# Reading the interface of a helical minibinder

The target is a winged helix-turn-helix transcriptional regulator from Myxococcia, possibly a single domain of it, and the starting design is a 91-residue minibinder.

Target: MSPRVTSRRVSAPPFPLFSQDTFCQKGAEIIKALAHPLRLRIAARLAASPATVGTLADELGIAQATVSQQLAILRARNLVGPARAGERGPYRILERRVRHMLNCLHGCIQERIRGERS

Starting design: MSESEIFNEWFKKILRNAAKEVTKSFEEAMKKFTPEQREIVQQAYNEFMKFIDYLKEADLSEEKKLGYLYAVFSFMDEFDKLLEKFEEENQ

Modelled complex:
């Protein structure tokens, strides 16, 4: 006897929240934090698996200080954070929406860099 | 040409990419869910596509368009959660 799925009404579209200027401002700041070439590369790497600052620097070919600065920007928007308690150790993606952001933003940015038709 | 035109082309490309991603997931879901689950997924998909269509035509500042991109990505995440919930229920 299969358990019955109780239909749960999907929340109304987020239109009411998006009529608030403050929400749109905060959303725009999150997009700007991620819509940056270096931060996209860091986020994409972290989306695959947690990584330390040293690992990110080595794999991406960029200075550890630069990685730390970019992680701080991402962390301020709660996009990434330490995988375990404490400030040292691997970082991981905290924001689940990052996968959609990476797919949609990274592809568009790559197209513009390569000079493809818009 | 104008920076505004460049931004708007970029914005529309992101909307097209988002629509493409959600449509792919929607089509996969319709192959494997119960009729009741498909009705709910269809409704969510229709709401998403209405939102995309609104954004393509909306006369909004660049700042508001960026904020609404965050809304688009939030909707996509809610859609994924819905699909994951139904997949788990069907296992």
């Amino acid at each position: 006897m299969s358990p019955r799925v109780t239909s749960r009404r999907v929340s109304a579209p987020p239109f009411p929240l998006f009529s608030q200027d403050t929400f749109c401002q905060k959303g725009a700041e999150i997009i700007k934090a991620l819509a940056h070439p270096l931060r996209l590369r860091i986020a994409a790497r972290l989306a695959a698996s947690p990584a330390t600052v040293g690992t990110l620097a080595d794999e991406l070919g960029i200075a550890q200080a630069t990685v730390s600065q970019q992680l701080a920007i991402l962390r301020a928007r709660n996009l990434v954070g330490p995988a375990r308690a404490g400030e040292r150790g691997p970082y991981r993606i905290l924001e689940r929406r990052v996968r959609h952001m990476l797919n949609c933003l990274h592809g568009c940015i790559q197209e513009r860099i390569r000079g493809e038709r818009s | 040409m104008s920076e505004s035109e460049i931004f708007n082309e970029w914005f529309k490309k992101i909307l097209r990419n988002a629509a493409k991603e959600v449509t792919k997931s929607f089509e996969e879901a319709m192959k494997k869910f119960t009729p009741e689950q498909r009705e709910i997924v269809q409704q969510a998909y229709n709401e998403f596509m209405k939102f995309i269509d609104y954004l393509k035509e909306a006369d909004l500042s660049e700042e508001k368009k960026l904020g609404y991109l965050y809304a688009v990505f939030s909707f996509m995440d809610e859609f994924d959660k819905l699909l994951e919930k139904f997949e788990e229920e069907n296992q």

The binder's third helix lies across the target's helical stretches around Phe23 to Lys32 and Arg96 to Cys104. Its first helix meets target Leu105 and Cys108, and its second reaches target Phe18. Every structure and binding effect here comes from computation, not experiment. Each variant changes binder residues in the baseline, the best design so far.

## 1. Gly67 and Tyr68

Q: Gly67 grazes target Cys24, Gly27 and Ala28, while Tyr68 touches target Phe18 and Cys24 and hydrogen-bonds to Phe18's backbone. Do leucine in place of Gly67 and asparagine in place of Tyr68 improve affinity?

A: No, predicted affinity is poorer, with no reliable pose. Leucine may crowd the target helix, and asparagine gives up an aromatic surface.

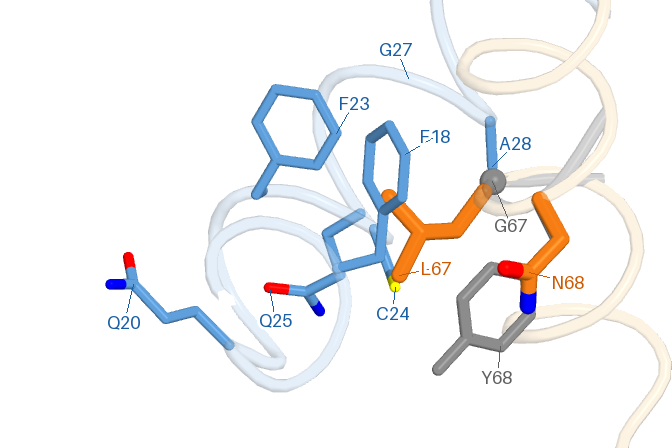
Leu67 and Asn68 overlaid on the baseline pose near target Phe18, Cys24 and Gly27, with old side chains gray, new ones orange and target residues blue. These views use one predicted model apiece and draw its polar contacts as dashes; the text counts only contacts that most of the models share.

## 2. Lys64 and Tyr70

Q: Lys64 pairs with target Asp21. Tyr70 nestles among target Phe23, Gly27, Ile30, Ile31 and Met101, hydrogen-bonding to Arg97. Where does a variant with methionine in place of Lys64 and arginine in place of Tyr70 land?

A: Below the baseline in predicted binding, and its placement is uncertain. Methionine cannot form the salt bridge, and arginine probably suits a greasy pocket beside another arginine poorly.

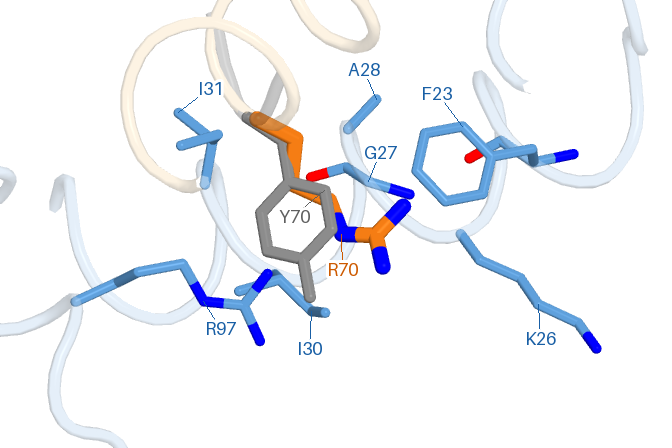
Arg70 overlaid on the baseline pose among target Phe23, Ile31 and Arg97.

## 3. Ile6 and Leu69

Q: Ile6 brushes target Arg112, and Leu69 rests against target Ile31. Would you expect alanine in place of each to loosen the hold?

A: Yes, the modelled hold loosens, and no clear pose emerges. Leu69 had the firmer contact, so shortening it is the likelier cause.

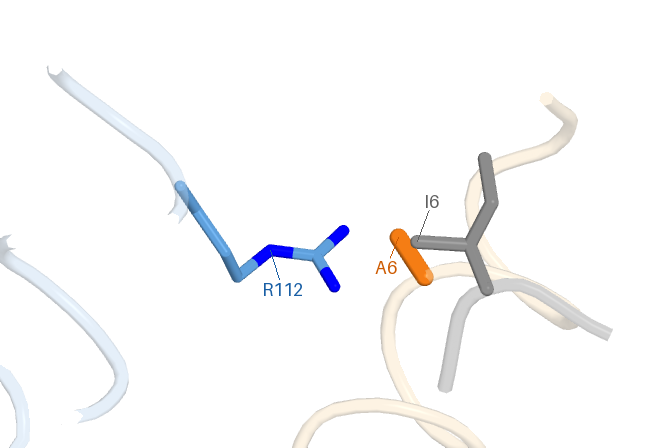
Ala6 overlaid on the baseline pose near target Arg112.

## 4. Glu21 and Ala71

Q: Glu21 hydrogen-bonds to target His100, and Ala71 touches target Phe18. What do phenylalanine in place of Glu21 and tryptophan in place of Ala71 do to the strength of the complex?

A: Nothing notable is predicted, so the baseline stays. Phe21 meets target Asn103 and Cys104, and Trp71 meets target Phe15, but binder Glu63, Tyr68 and Leu69 lose packing. Gains and losses may cancel.

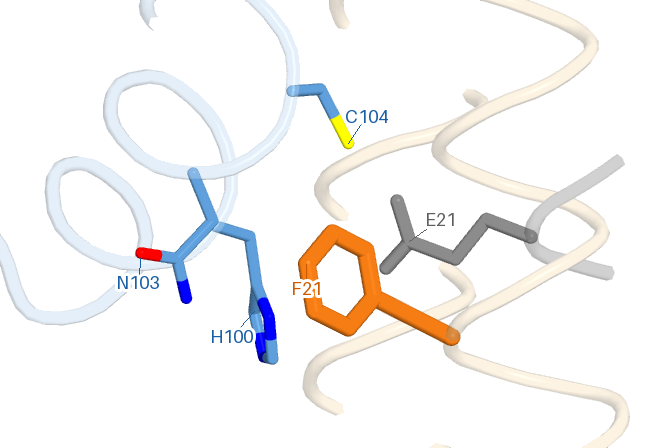
Phe21 replacing glutamate beside target His100, Asn103 and Cys104.

## 5. Trp10 and Tyr70

Q: Trp10 covers target Leu105, Cys108 and Arg112, and Tyr70 fills the pocket by target Ile31. Do methionine in place of Trp10 and threonine in place of Tyr70 reduce affinity?

A: Yes, predicted affinity seems to decrease, and the pose is unresolved. Both replacements are smaller and probably leave hydrophobic surface uncovered.

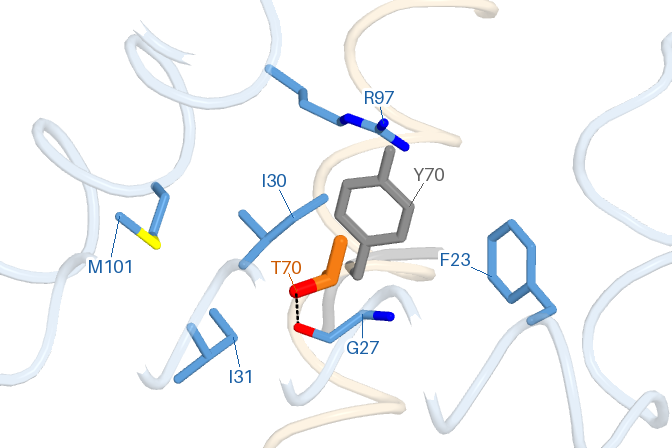
Thr70 replacing tyrosine near target Phe23, Ile31 and Arg97.

## 6. Gly67 and Phe73

Q: Gly67 skims the target helix at Gly27, while Phe73 sits among target Ile31, His100, Met101 and Cys104. Do leucine in place of Gly67 and leucine in place of Phe73 give better affinity?

A: No, computed affinity is poorer, without a dependable pose. Crowding at 67 or an underfilled pocket at 73 could each explain it.

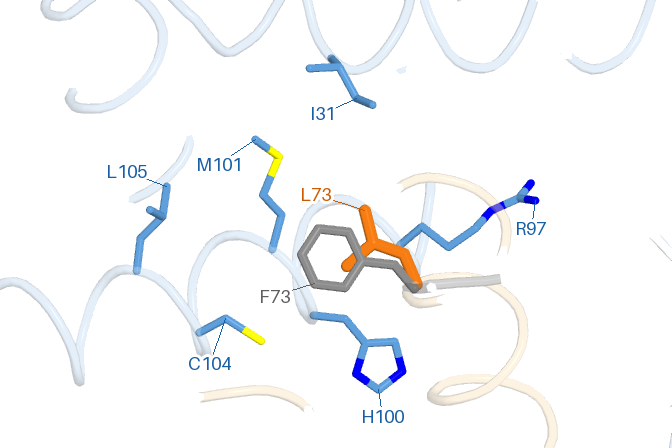
Leu73 replacing phenylalanine among target Ile31, His100 and Met101.

## 7. Leu69 and Glu84

Q: Leu69 touches target Ile31, and Glu84 forms a salt bridge with target Arg96. Where do isoleucine in place of Leu69 and glutamine in place of Glu84 put the design?

A: Below the baseline in predicted binding, with its position in doubt. Isoleucine branches nearer the backbone and may fit less well, while glutamine lacks the charge that attracts arginine.

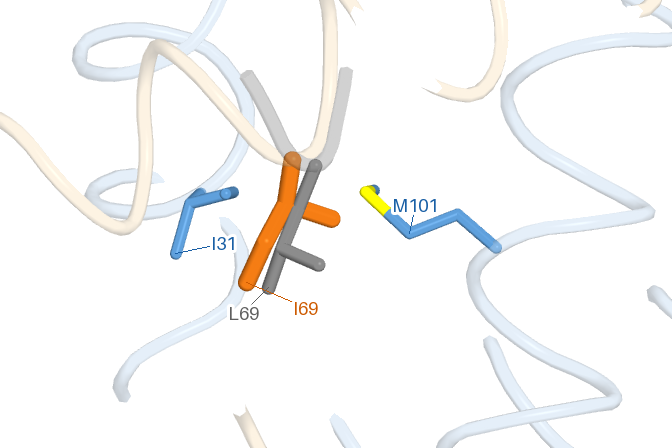
Ile69 replacing leucine near target Ile31 and Met101.

## 8. Ile6 and Ile14

Q: Ile6 only just reaches target Arg112, while Ile14 lies against target Leu105 and Cys108. Would you expect lysine in place of Ile6 and valine in place of Ile14 to loosen the hold?

A: No, the predicted hold tightens, making this the baseline. Val14 keeps both partners and Lys6 finds no lasting one. The contacts leave the gain unexplained.

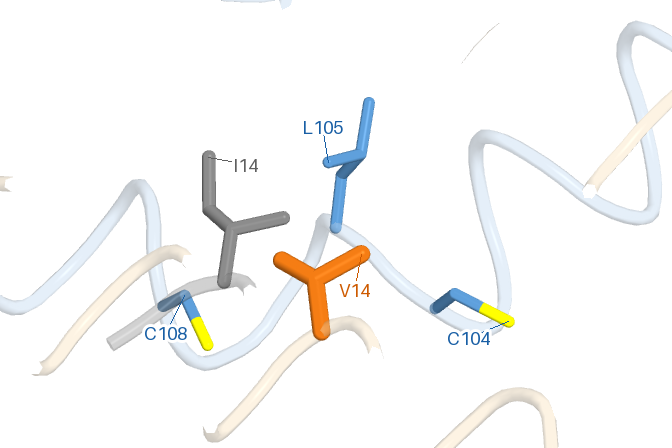
Val14 replacing isoleucine beside target Leu105 and Cys108.

## 9. Glu47 and Lys81

Q: Glu47 has no regular partner on the target, and Lys81 grazes target Arg96. What do lysine in place of Glu47 and isoleucine in place of Lys81 do to the complex?

A: They are predicted to strengthen it, and both carry forward. Ile81 settles against Arg96, while Lys47 makes no consistent contact. Removing a positive charge near the arginine may help, though neither change is tested alone.

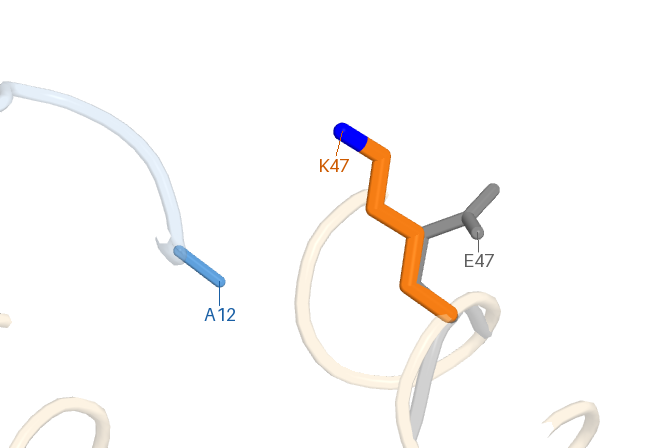
Lys47 replacing glutamate near target Ala12, with the old binder overlaid on the new pose.

## 10. Gly67 and Phe73

Q: Gly67 lies close to target Phe23, Cys24, Gly27 and Ala28, and Phe73 now also reaches target Leu105. Do isoleucine in place of Gly67 and methionine in place of Phe73 reduce affinity?

A: Yes, predicted affinity falls sharply, and no trustworthy pose remains. Bulk at 67 may again hold the helices apart, and flexible methionine may substitute poorly for a flat ring.

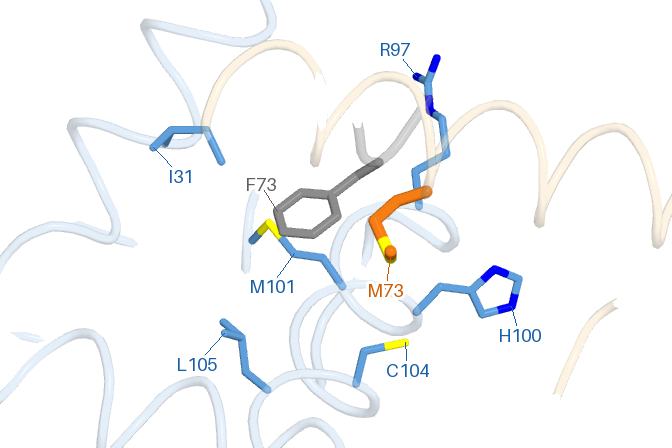
Met73 replacing phenylalanine among target Ile31, Met101 and Leu105.

## 11. Glu63 and Leu66

Q: Glu63 touches target Ala28 and pairs with target Lys32; Leu66 contacts both, plus target Ile31. Do alanine in place of Glu63 and methionine in place of Leu66 improve affinity?

A: No, predicted affinity is far poorer. Ala63 merely brushes Ala28, Met66 keeps Ala28 and Ile31, and neither holds Lys32. Binder Lys64 also loses its bridge to target Asp21, so this end of the helix probably loses its electrostatic anchoring.

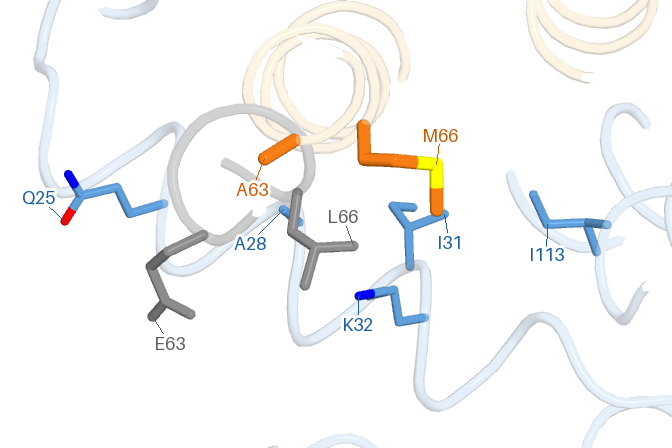
Ala63 and Met66 beside target Ala28, Ile31 and Lys32.

## 12. Phe73 and Glu84

Q: Phe73 occupies the pocket by target Met101, and Glu84 pairs with target Arg96. Where does a variant with tyrosine in place of Phe73 and aspartate in place of Glu84 land?

A: Far below the baseline in modelled binding, with no settled pose. The pocket may not accommodate a hydroxyl, and aspartate may fall short of Arg96.

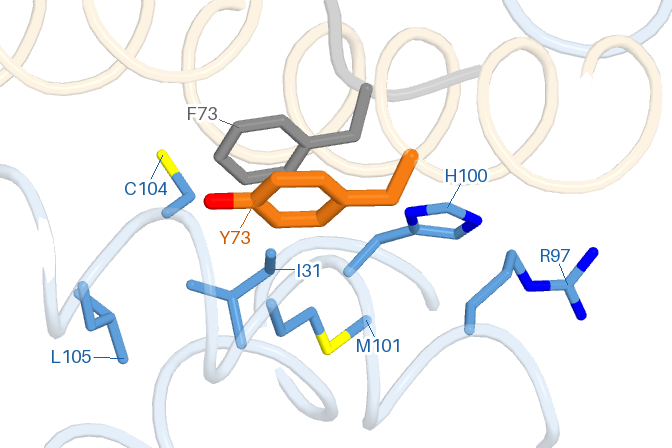
Tyr73 replacing phenylalanine among target His100, Met101 and Cys104.

## 13. Asn17 and Ile81

Q: Asn17 touches target Cys104 and hydrogen-bonds to its backbone, while Ile81 leans on target Arg96. Would you expect serine in place of Asn17 and histidine in place of Ile81 to loosen the hold?

A: No, the predicted hold is about unchanged, and the baseline stays. Ser17 still touches Cys104 without the hydrogen bond, His81 leaves Arg96, and binder Met76 loses Cys104. These lost contacts seem dispensable.

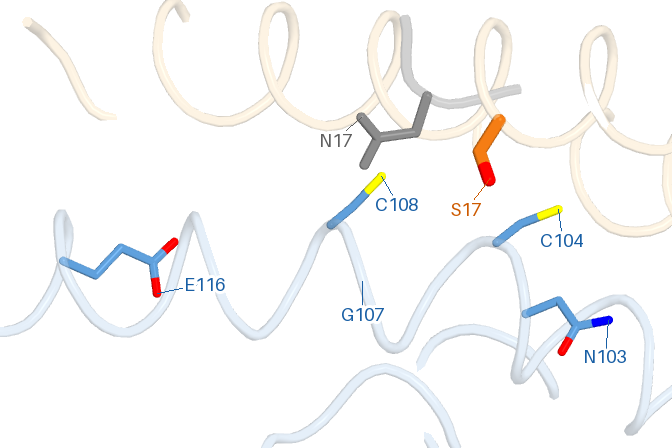
Ser17 replacing asparagine near target Asn103, Cys104 and Cys108.

## 14. Leu66 and Tyr70

Q: Leu66 and Tyr70 flank target Ile31, also touching target Ala28 and Phe23 respectively. What does glutamine in place of each do to the complex?

A: It is predicted to weaken it greatly, leaving the pose undetermined. Polar amides probably make poor cover for this hydrophobic patch.

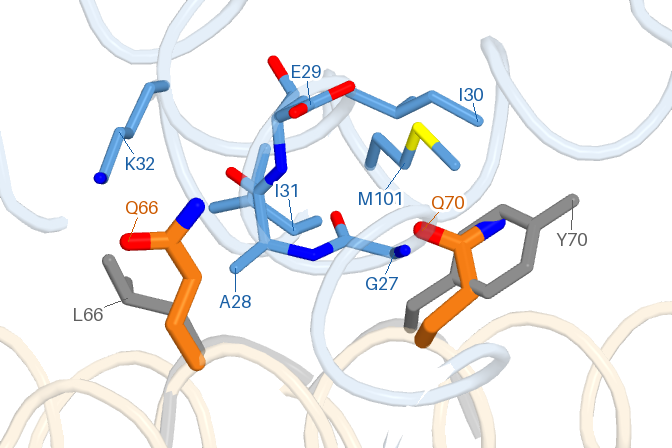
Gln66 and Gln70 overlaid on the baseline pose near target Ala28, Ile30 and Ile31.

## 15. Val22 and Phe75

Q: Val22 has no stable target contact, and Phe75 currently rests on target Phe15. Do methionine in place of Val22 and methionine in place of Phe75 reduce affinity?

A: No, predicted affinity seems to increase, and the variant becomes the baseline. Met75 keeps Phe15 and Met22 stays clear of the target, while binder Phe73 loses target Leu105 and binder Met76 loses target Cys104. Methionine may adapt better to the Phe15 loop, but the contacts do not account for the gain.

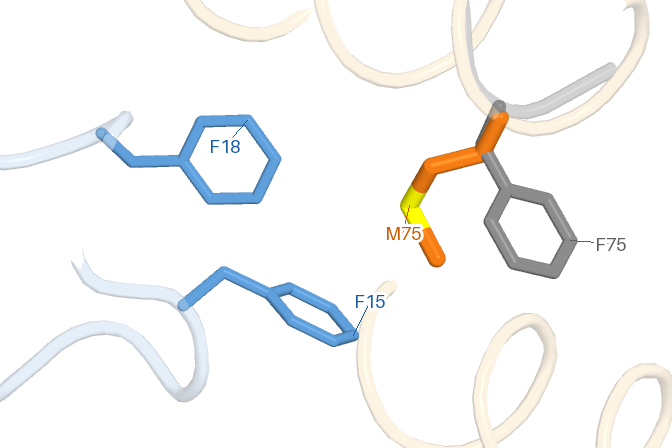
Met75 replacing phenylalanine beside target Phe15 and Phe18, with the old binder overlaid on the new pose.

## 16. Val41 and Ser74

Q: Val41 makes no lasting target contact, and Ser74 hydrogen-bonds to target Arg97. Do isoleucine in place of Val41 and threonine in place of Ser74 give better affinity?

A: Yes, predicted affinity is better, and both changes stay. Thr74 keeps the bond, Ile41 remains off the interface, and binder Val14 loses target Cys108. The added carbons might improve packing, though no new contact shows this.

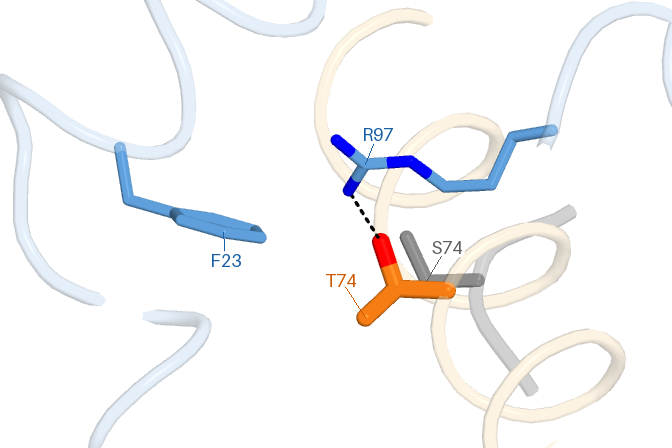
Thr74 replacing serine near target Phe23 and Arg97.

## What this target wants

That last variant is the best overall, with a confidently modelled interface and far better predicted binding than the start. It carries Lys6, Val14, Met22, Ile41, Lys47, Thr74, Met75 and Ile81.

Final design: MSESEKFNEWFKKVLRNAAKEMTKSFEEAMKKFTPEQREIIQQAYNKFMKFIDYLKEADLSEEKKLGYLYAVFTMMDEFDILLEKFEEENQ

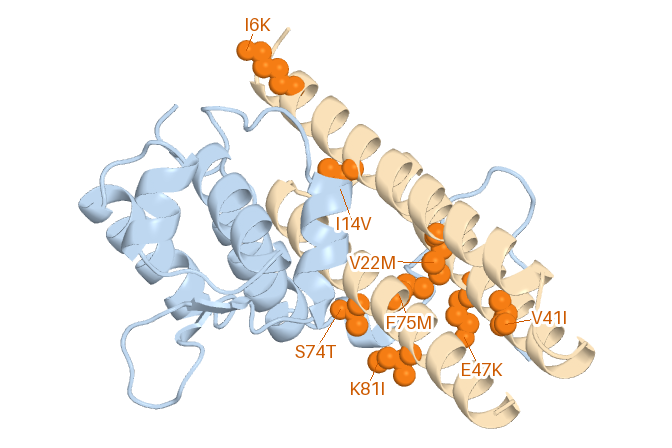
The final complex, with the target pale blue, the binder pale orange and side chains that differ from the start as orange spheres.

Changes came in pairs, so single-position lessons are inferences. The predictions favor keeping the third helix's hydrophobic face: binder Leu66 and Leu69 against target Ile31, Tyr70 between target Phe23 and Arg97, and Phe73 by target Met101, with glycine at 67 allowing close approach.

Around it, they favor binder Glu63 near target Lys32, acidic Asp77 and Glu84 toward target Arg96, and a small hydroxyl side chain at 74 for target Arg97. Binder Tyr68 and Met75 cover target Phe18, while Trp10 and Val14 cover target Leu105. In the final model, binder Lys47, Phe51 and Tyr54 line the target's loop from Ala12 to Phe15.

The predictions argue against bulk at binder position 67, replacing Tyr70 or Phe73, reshaping Leu66 or Leu69, and neutralizing or shortening Glu63 or Glu84. The gains they favor lie at the rim and away from the interface, with modest size changes or charge swaps that leave the central face intact.